# A nanobody on the helix and loops of a prolyl isomerase

The surface covered by this nanobody was a stretch of helix and its neighbouring loops on a peptidyl-prolyl cis-trans isomerase. Nothing was tested at the bench: all structures and effects on binding were model predictions.

Target sequence: MTMTATLHTSKGDIKINLFPDQAPKTVANFAGLAEGTIEWTDPKTREKSSESLYAGTVFHRVIDGFMIQGGDPLGTGTGGPGFKFADEFHPELSFDRPYLLAMANSGPSTNGSQFFVTTAATTWLNFKHTIFGEVADQESRDVVDAIGTTKVGPGDRPAEPITINSVTITRD

Starting nanobody: QVQLQESGGGLVQAGGSLRLSCAASGSVSSLNFMGWYRQAPGKQREFVAISGSTLTFYAGSVKGRFTISRDNAKNTVYLQMNSLEPEDTAVYYCNVDNFGKDYWGQGTQVTVSA

Predicted starting complex, target first:
Amino acid sequence: MTMTATLHTSKGDIKINLFPDQAPKTVANFAGLAEGTIEWTDPKTREKSSESLYAGTVFHRVIDGFMIQGGDPLGTGTGGPGFKFADEFHPELSFDRPYLLAMANSGPSTNGSQFFVTTAATTWLNFKHTIFGEVADQESRDVVDAIGTTKVGPGDRPAEPITINSVTITRD
Amino acid sequence: QVQLQESGGGLVQAGGSLRLSCAASGSVSSLNFMGWYRQAPGKQREFVAISGSTLTFYAGSVKGRFTISRDNAKNTVYLQMNSLEPEDTAVYYCNVDNFGKDYWGQGTQVTVSA
């Protein structure tokens, strides 16, 4: 089975090949939050939601030469979907190259909704963050780089908001 | 803590069917995912199928042949395995994820003869 995510951002589309065989829980969670097929707790309202979590979120933390991070319904880096799940490290996946999609966390097995896309090899993250996809094509890598080199302010926050308008999941 | 009880493994000829079950007990009110993994001799454990609250997900090698289902009232997950092939021979492990805590069953042997 082939699964692809397209992040429709204010800077352009980022197409990502997902790794459903290597990180099945992570891929299922990401796709479900993207499509609104998983119930989550909205940290703004503290109510259950089945709307797309990622629609309207921002890349709230961007570090040139490292990664771009988003997927927080609060837009601050402190939010999540109101649940967590286990890490999925695969021995064949490592941060040995840029443009990998991985889960942000606050320690072992604290995966929620936040994710990042690397712009460099980041091997010190090996076996600390679940890798669950890679950027699919050069057009998409160019968009990631445009986001990754944007002007930032305090806390590495983009000076002008960069929004994920929606996420489309394609299954073959 | 969560305790897992697997059953349903065995020996079957190629083309046959088996149904695995796994009952979870203990602190079961918050199971995020229930699923199945398998490990053939000399190979790494691999994903087979998972069931979340509203979604199911299959490894590419078993899609169309295997069906995962879940009885939430009994906290039990099932794997219906049809059109079995010798390459499906493995120990099958039940797995549950309870808010980031992984629990694993002891495994049940499935052997598919040519």

Residues were numbered sequentially along each chain, without an antibody numbering scheme. The target's helix presented Pro24, Lys25 and Ala28, flanked by loops carrying Pro20, Thr37 and Ile38, and Phe83 through Ala86. Each design made replacements in the reference, the best nanobody up to that point.

## CDR3 and the lysine on the helix

Once G100R and D102G were introduced, the predicted interaction weakened sharply. The binder's Gly100 had grazed the target loop around Phe85, while its Asp102 formed a salt bridge with target Lys25. The model could not place the variant confidently, perhaps because an acid had been removed and a positive charge added near that lysine.

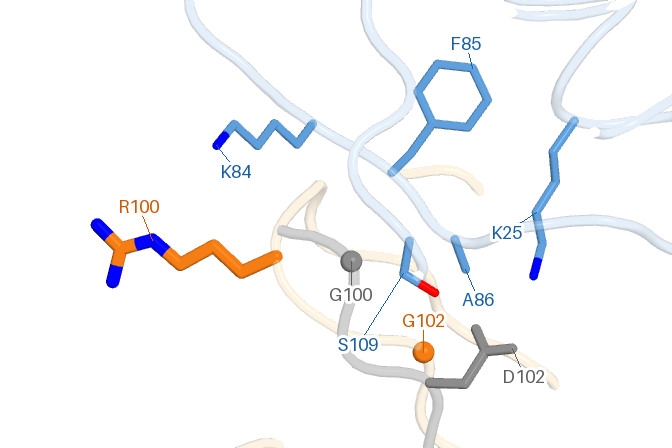
G100R and D102G near target Lys25, Lys84 and Phe85, with old side chains in gray, new ones in orange and target residues in blue. These views use one predicted model apiece and draw its polar contacts as dashes; the text counts only contacts that most of the models share.

The model indicated that F99E with G100W greatly weakened the interface. Both new side chains only brushed the target, and the binder's Asp97 lost its hydrogen bond to the backbone of target Ala86. The bulky tryptophan may have displaced CDR3.

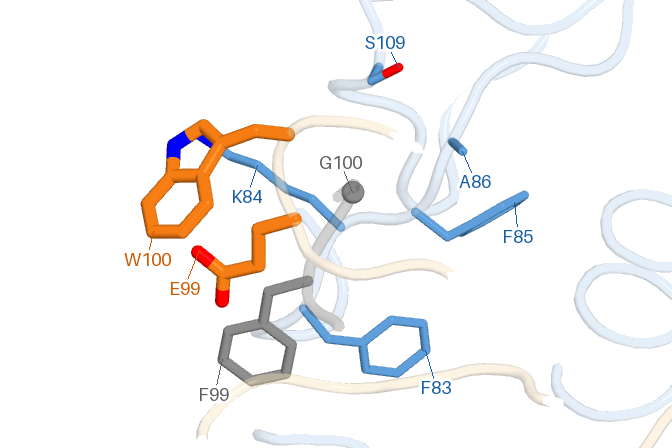
F99E and G100W beside target Phe83 through Ala86 and Ser109.

In predicted binding, N32Y, D97I and G100I together were a large step backward, with no reliable pose. The binder's Asn32 had hydrogen-bonded to the target's Lys84 backbone, and its Asp97 had engaged Lys25, Phe85 and Ala86. Isoleucine could supply neither the charge nor the side-chain hydrogen bond of that aspartate.

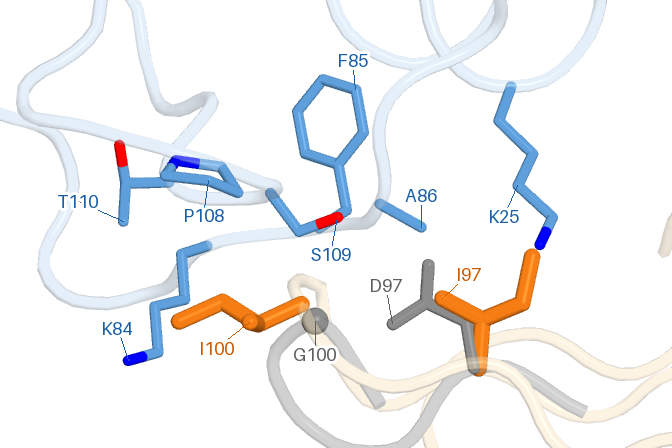
D97I and G100I overlaid on the reference pose, near target Lys25, Phe85 and Ala86.

F33Y, I50V and D97Q were expected to impair binding severely, and the variant's placement was uncertain. All three original residues had met target Lys25, Phe33 and Ile50 by packing and Asp97 by charge. Glutamine's neutrality was a plausible cause, though the added hydroxyl and shorter valine could also have mattered.

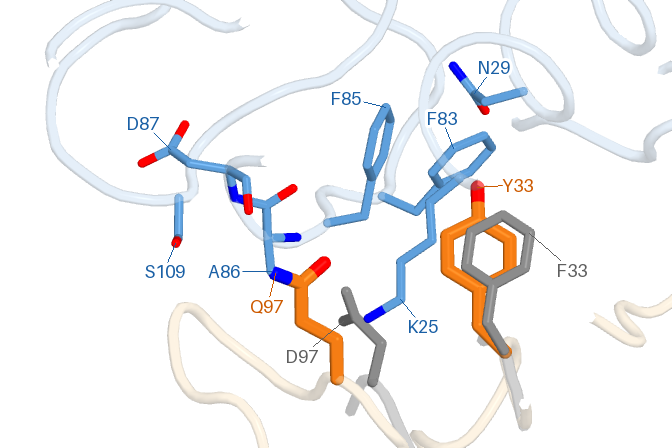
F33Y and D97Q overlaid on the reference pose, near target Lys25, Asn29 and Phe85.

## CDR2 and CDR3 along the helix

With T54S and F57P in place, the computed interaction became far weaker and no dependable pose emerged. The binder's Thr54 had hydrogen-bonded to the target's Thr37 backbone, and its Phe57 had covered Met3, Pro20, Pro24, Val27 and Ala28. Proline offered less hydrophobic surface and may have distorted the backbone.

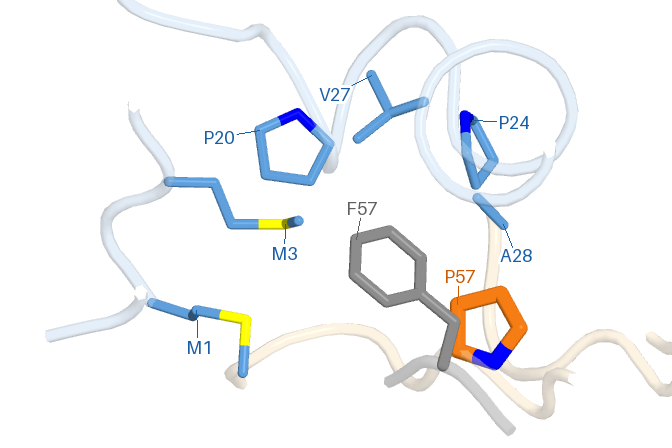
F57P beside target Met3, Pro20, Pro24 and Ala28.

According to the model, S53G with D102E greatly strengthened the interface, and this design became the reference. Binder position 53 had no lasting contact before or after. Glu102 kept the salt bridge to target Lys25 and also packed against Ala86, although the binder's Phe57 lost touch with Val27. The longer acid seemed to fit better, but added flexibility from glycine could have contributed.

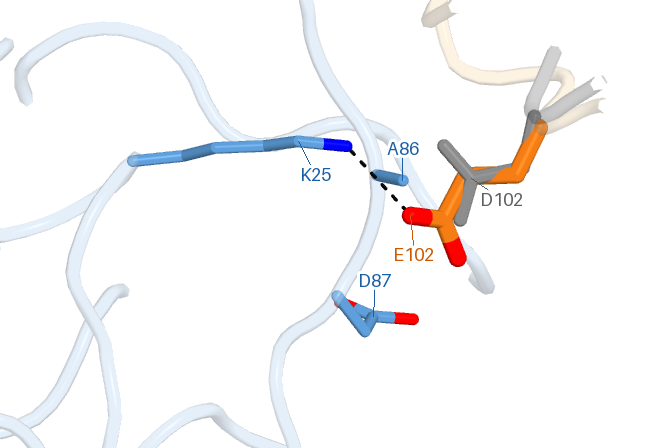
D102E with target Lys25, Ala86 and Asp87.

For modelled binding, A59W with D97T was a major setback, leaving the pose unresolved. The binder's Ala59 had made no consistent contact, whereas threonine at 97 removed a salt bridge to target Lys25. Losing that charge was again a likely explanation, with tryptophan's bulk another possibility.

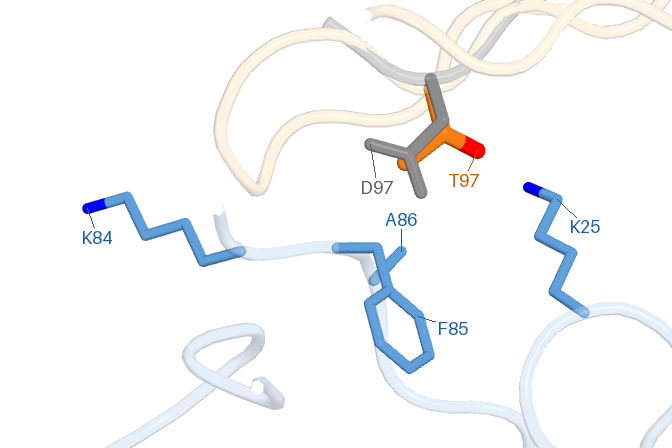
D97T overlaid on the reference pose, near target Lys25, Phe85 and Ala86.

F57I with F99N was predicted to improve binding, and both were carried forward. Ile57 retained target Pro20, Pro24 and Ala28 but gave up Met1 and Met3. Asn99 exchanged packing on target Phe83 and Lys84 for a hydrogen bond to the Lys84 backbone, while the binder's Phe47 and Gly60 gained contacts with target Asp21. A polar side chain apparently suited the exposed loop backbone, though neither replacement was tested alone.

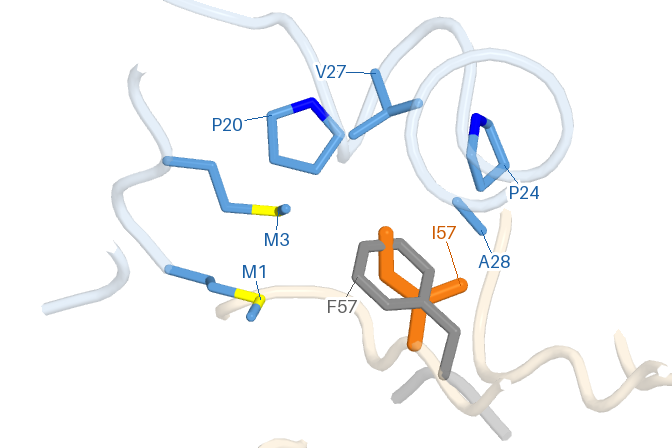
F57I beside target Met1, Met3, Pro20, Pro24 and Ala28.

After F33S, L55R and E102M were made, the predicted interaction fell steeply and the nanobody could not be positioned with confidence. Its Phe33 had packed on target Lys25 and Phe85, Leu55 on Ala28 and Ile38, and Glu102 had paired with Lys25. Two hydrophobic side chains and an acid disappeared at once, so the cause could not be singled out.

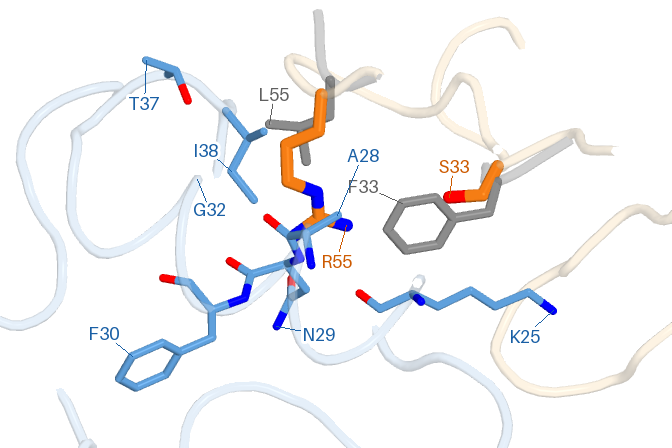
F33S and L55R overlaid on the reference pose, near target Lys25, Ala28 and Ile38.

## The flanking loops

The model found that T54I with N99T substantially weakened the interface. Ile54 packed on target Thr37 in place of a hydrogen bond, Thr99 merely skimmed Lys84, and the binder's Leu55 left Ala28. Threonine may have been too short to reach the backbone as asparagine had.

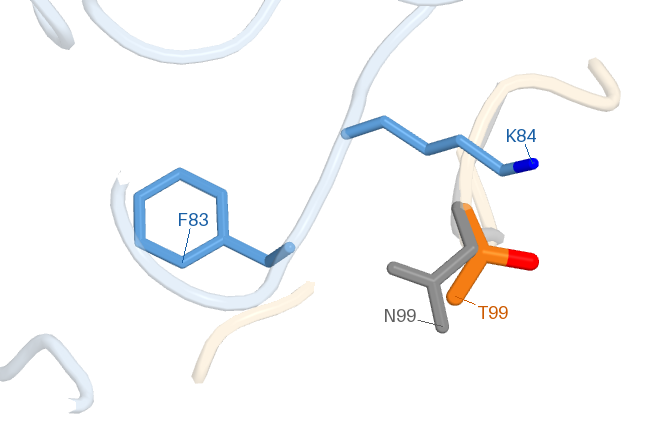
N99T beside target Phe83 and Lys84.

As to predicted binding, L31I with G100A was a step backward. Binder position 31 lost a faint contact with target Glu39. Ala100 packed on target Lys84, Phe85 and Ser109, and the binder's Asn32 regained its bond to the Lys84 backbone, but Asp97 lost its salt bridge to Lys25. Even a methyl group may have shifted CDR3 enough to trade a valuable interaction for lesser ones.

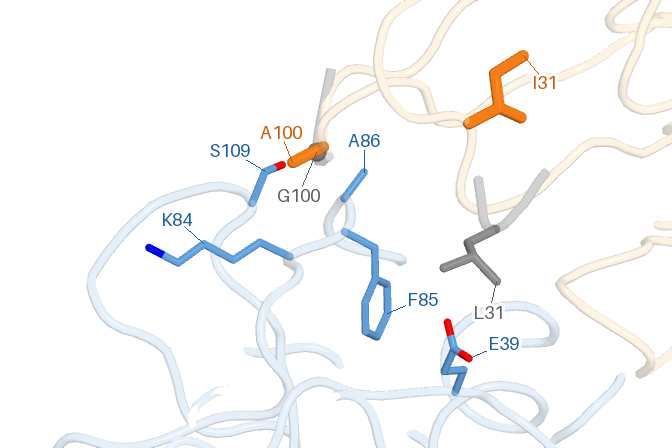
L31I and G100A with target Glu39, Lys84, Phe85 and Ser109.

I50S with G100T was expected to impair binding heavily. Ile50 had rested on target Pro24 and Lys25, but serine hardly reached the lysine. Thr100 made no stable contact, and the binder's Thr54 lost its bond to target Thr37. Reduced hydrophobic cover and a less flexible CDR3 were both plausible causes.

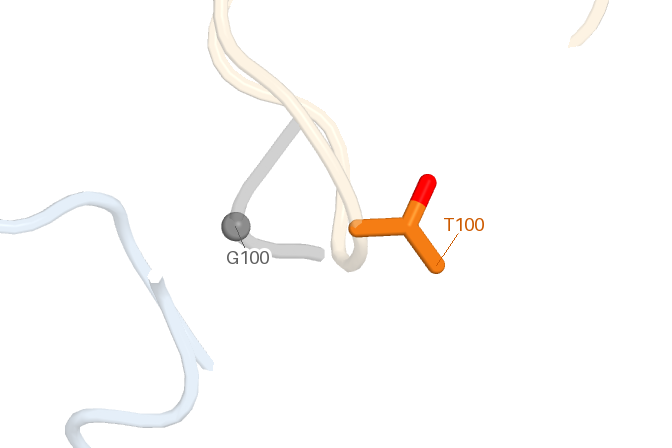
G100T with the old binder overlaid on the new pose, where no target residue lies close enough to be drawn.

## The hydrophobic face of the helix

Once F33E, I50W and A59R were introduced, the modelled interaction weakened markedly. Glu33 hydrogen-bonded to target Asn29 but abandoned the packing on Lys25 and Phe85. Trp50 kept Lys25 and lost Pro24, while Arg59, like alanine, only grazed Asp21. The new polar contact seemed a poor exchange for close nonpolar fit.

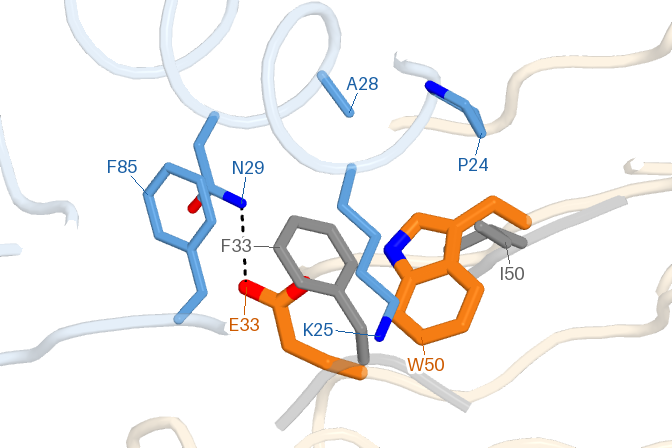
F33E and I50W beside target Pro24, Lys25, Asn29 and Phe85.

In the model, G52I, I57F and K101R together strengthened the interface, giving a new reference. Where glycine had made no lasting contact, Ile52 packed on target Ala28, Asn29 and Ile38. Phe57 recovered Met1 and Met3, the binder's Phe33 gained Phe83, and position 101 stayed clear of the target. The extra packing presumably outweighed the loss of the binder's Thr54 and Gly60 hydrogen bonds and of Leu55's contact with target Ala28.

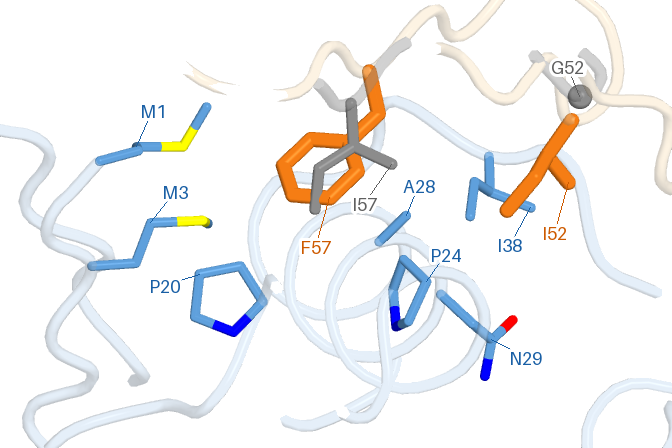
G52I and I57F with target Met1, Met3, Pro24, Ala28, Asn29 and Ile38.

In computed binding, F57V with A59S fell short of the reference. Val57 touched only target Ala28, Ser59 remained marginal, and the binder's Ile52 lost target Asn29. Valine was probably too small to span the patch that phenylalanine, and in part isoleucine, had covered.

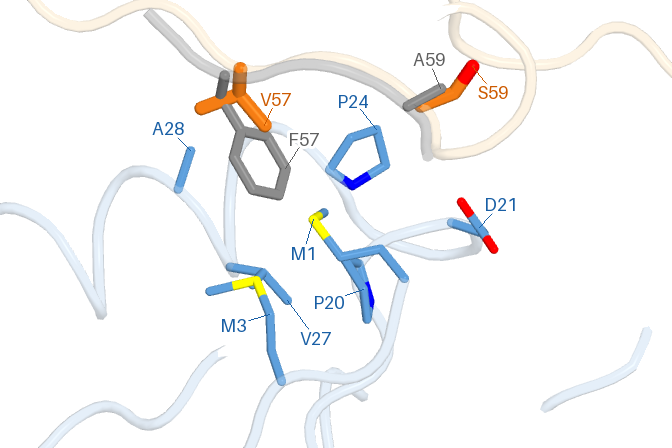
F57V and A59S near target Met3, Pro20, Asp21, Pro24 and Ala28.

F57H with D97M was predicted to impair binding greatly, and no trustworthy pose was found. Histidine put a polar ring where the binder had met the target's methionines and prolines, and methionine at 97 could not form the salt bridge with target Lys25. Either change could have been responsible.

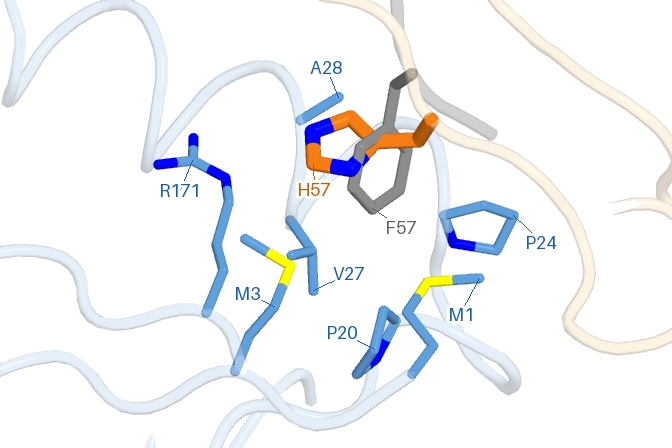
F57H beside target Met1, Met3, Pro20, Pro24 and Ala28.

## What the surface asked of a binder

The best design carried G52I, S53G, F99N, K101R and D102E, with Phe57 restored. Its predicted binding was far better than that of the starting nanobody, and its interface was modelled with confidence.

Final nanobody: QVQLQESGGGLVQAGGSLRLSCAASGSVSSLNFMGWYRQAPGKQREFVAISIGTLTFYAGSVKGRFTISRDNAKNTVYLQMNSLEPEDTAVYYCNVDNNGREYWGQGTQVTVSA

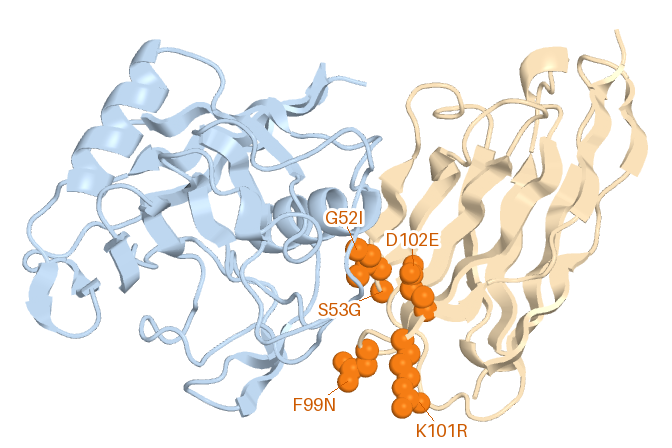
The whole final complex, with the target in pale blue, the binder in pale orange and side chains that differ from the start as orange spheres.

The predictions favored surrounding target Lys25 with the binder's Asp97 and Glu102 for charge, Asn95 for hydrogen bonding, and Phe33 and Ile50 for packing. Along the helix and its nonpolar neighbours they favored hydrophobic binder residues: Phe47, Ile52, Leu55, and phenylalanine or isoleucine at 57. Against the target's Lys84 backbone they favored the binder's Asn99 and Gly100, each of which formed a hydrogen bond there in the final model.

Because replacements always came in groups, these preferences remained inferences. The predictions disfavored designs that removed either acid, put any tested side chain at 100, replaced Phe33 or Ile50, or placed a small or polar residue at 57.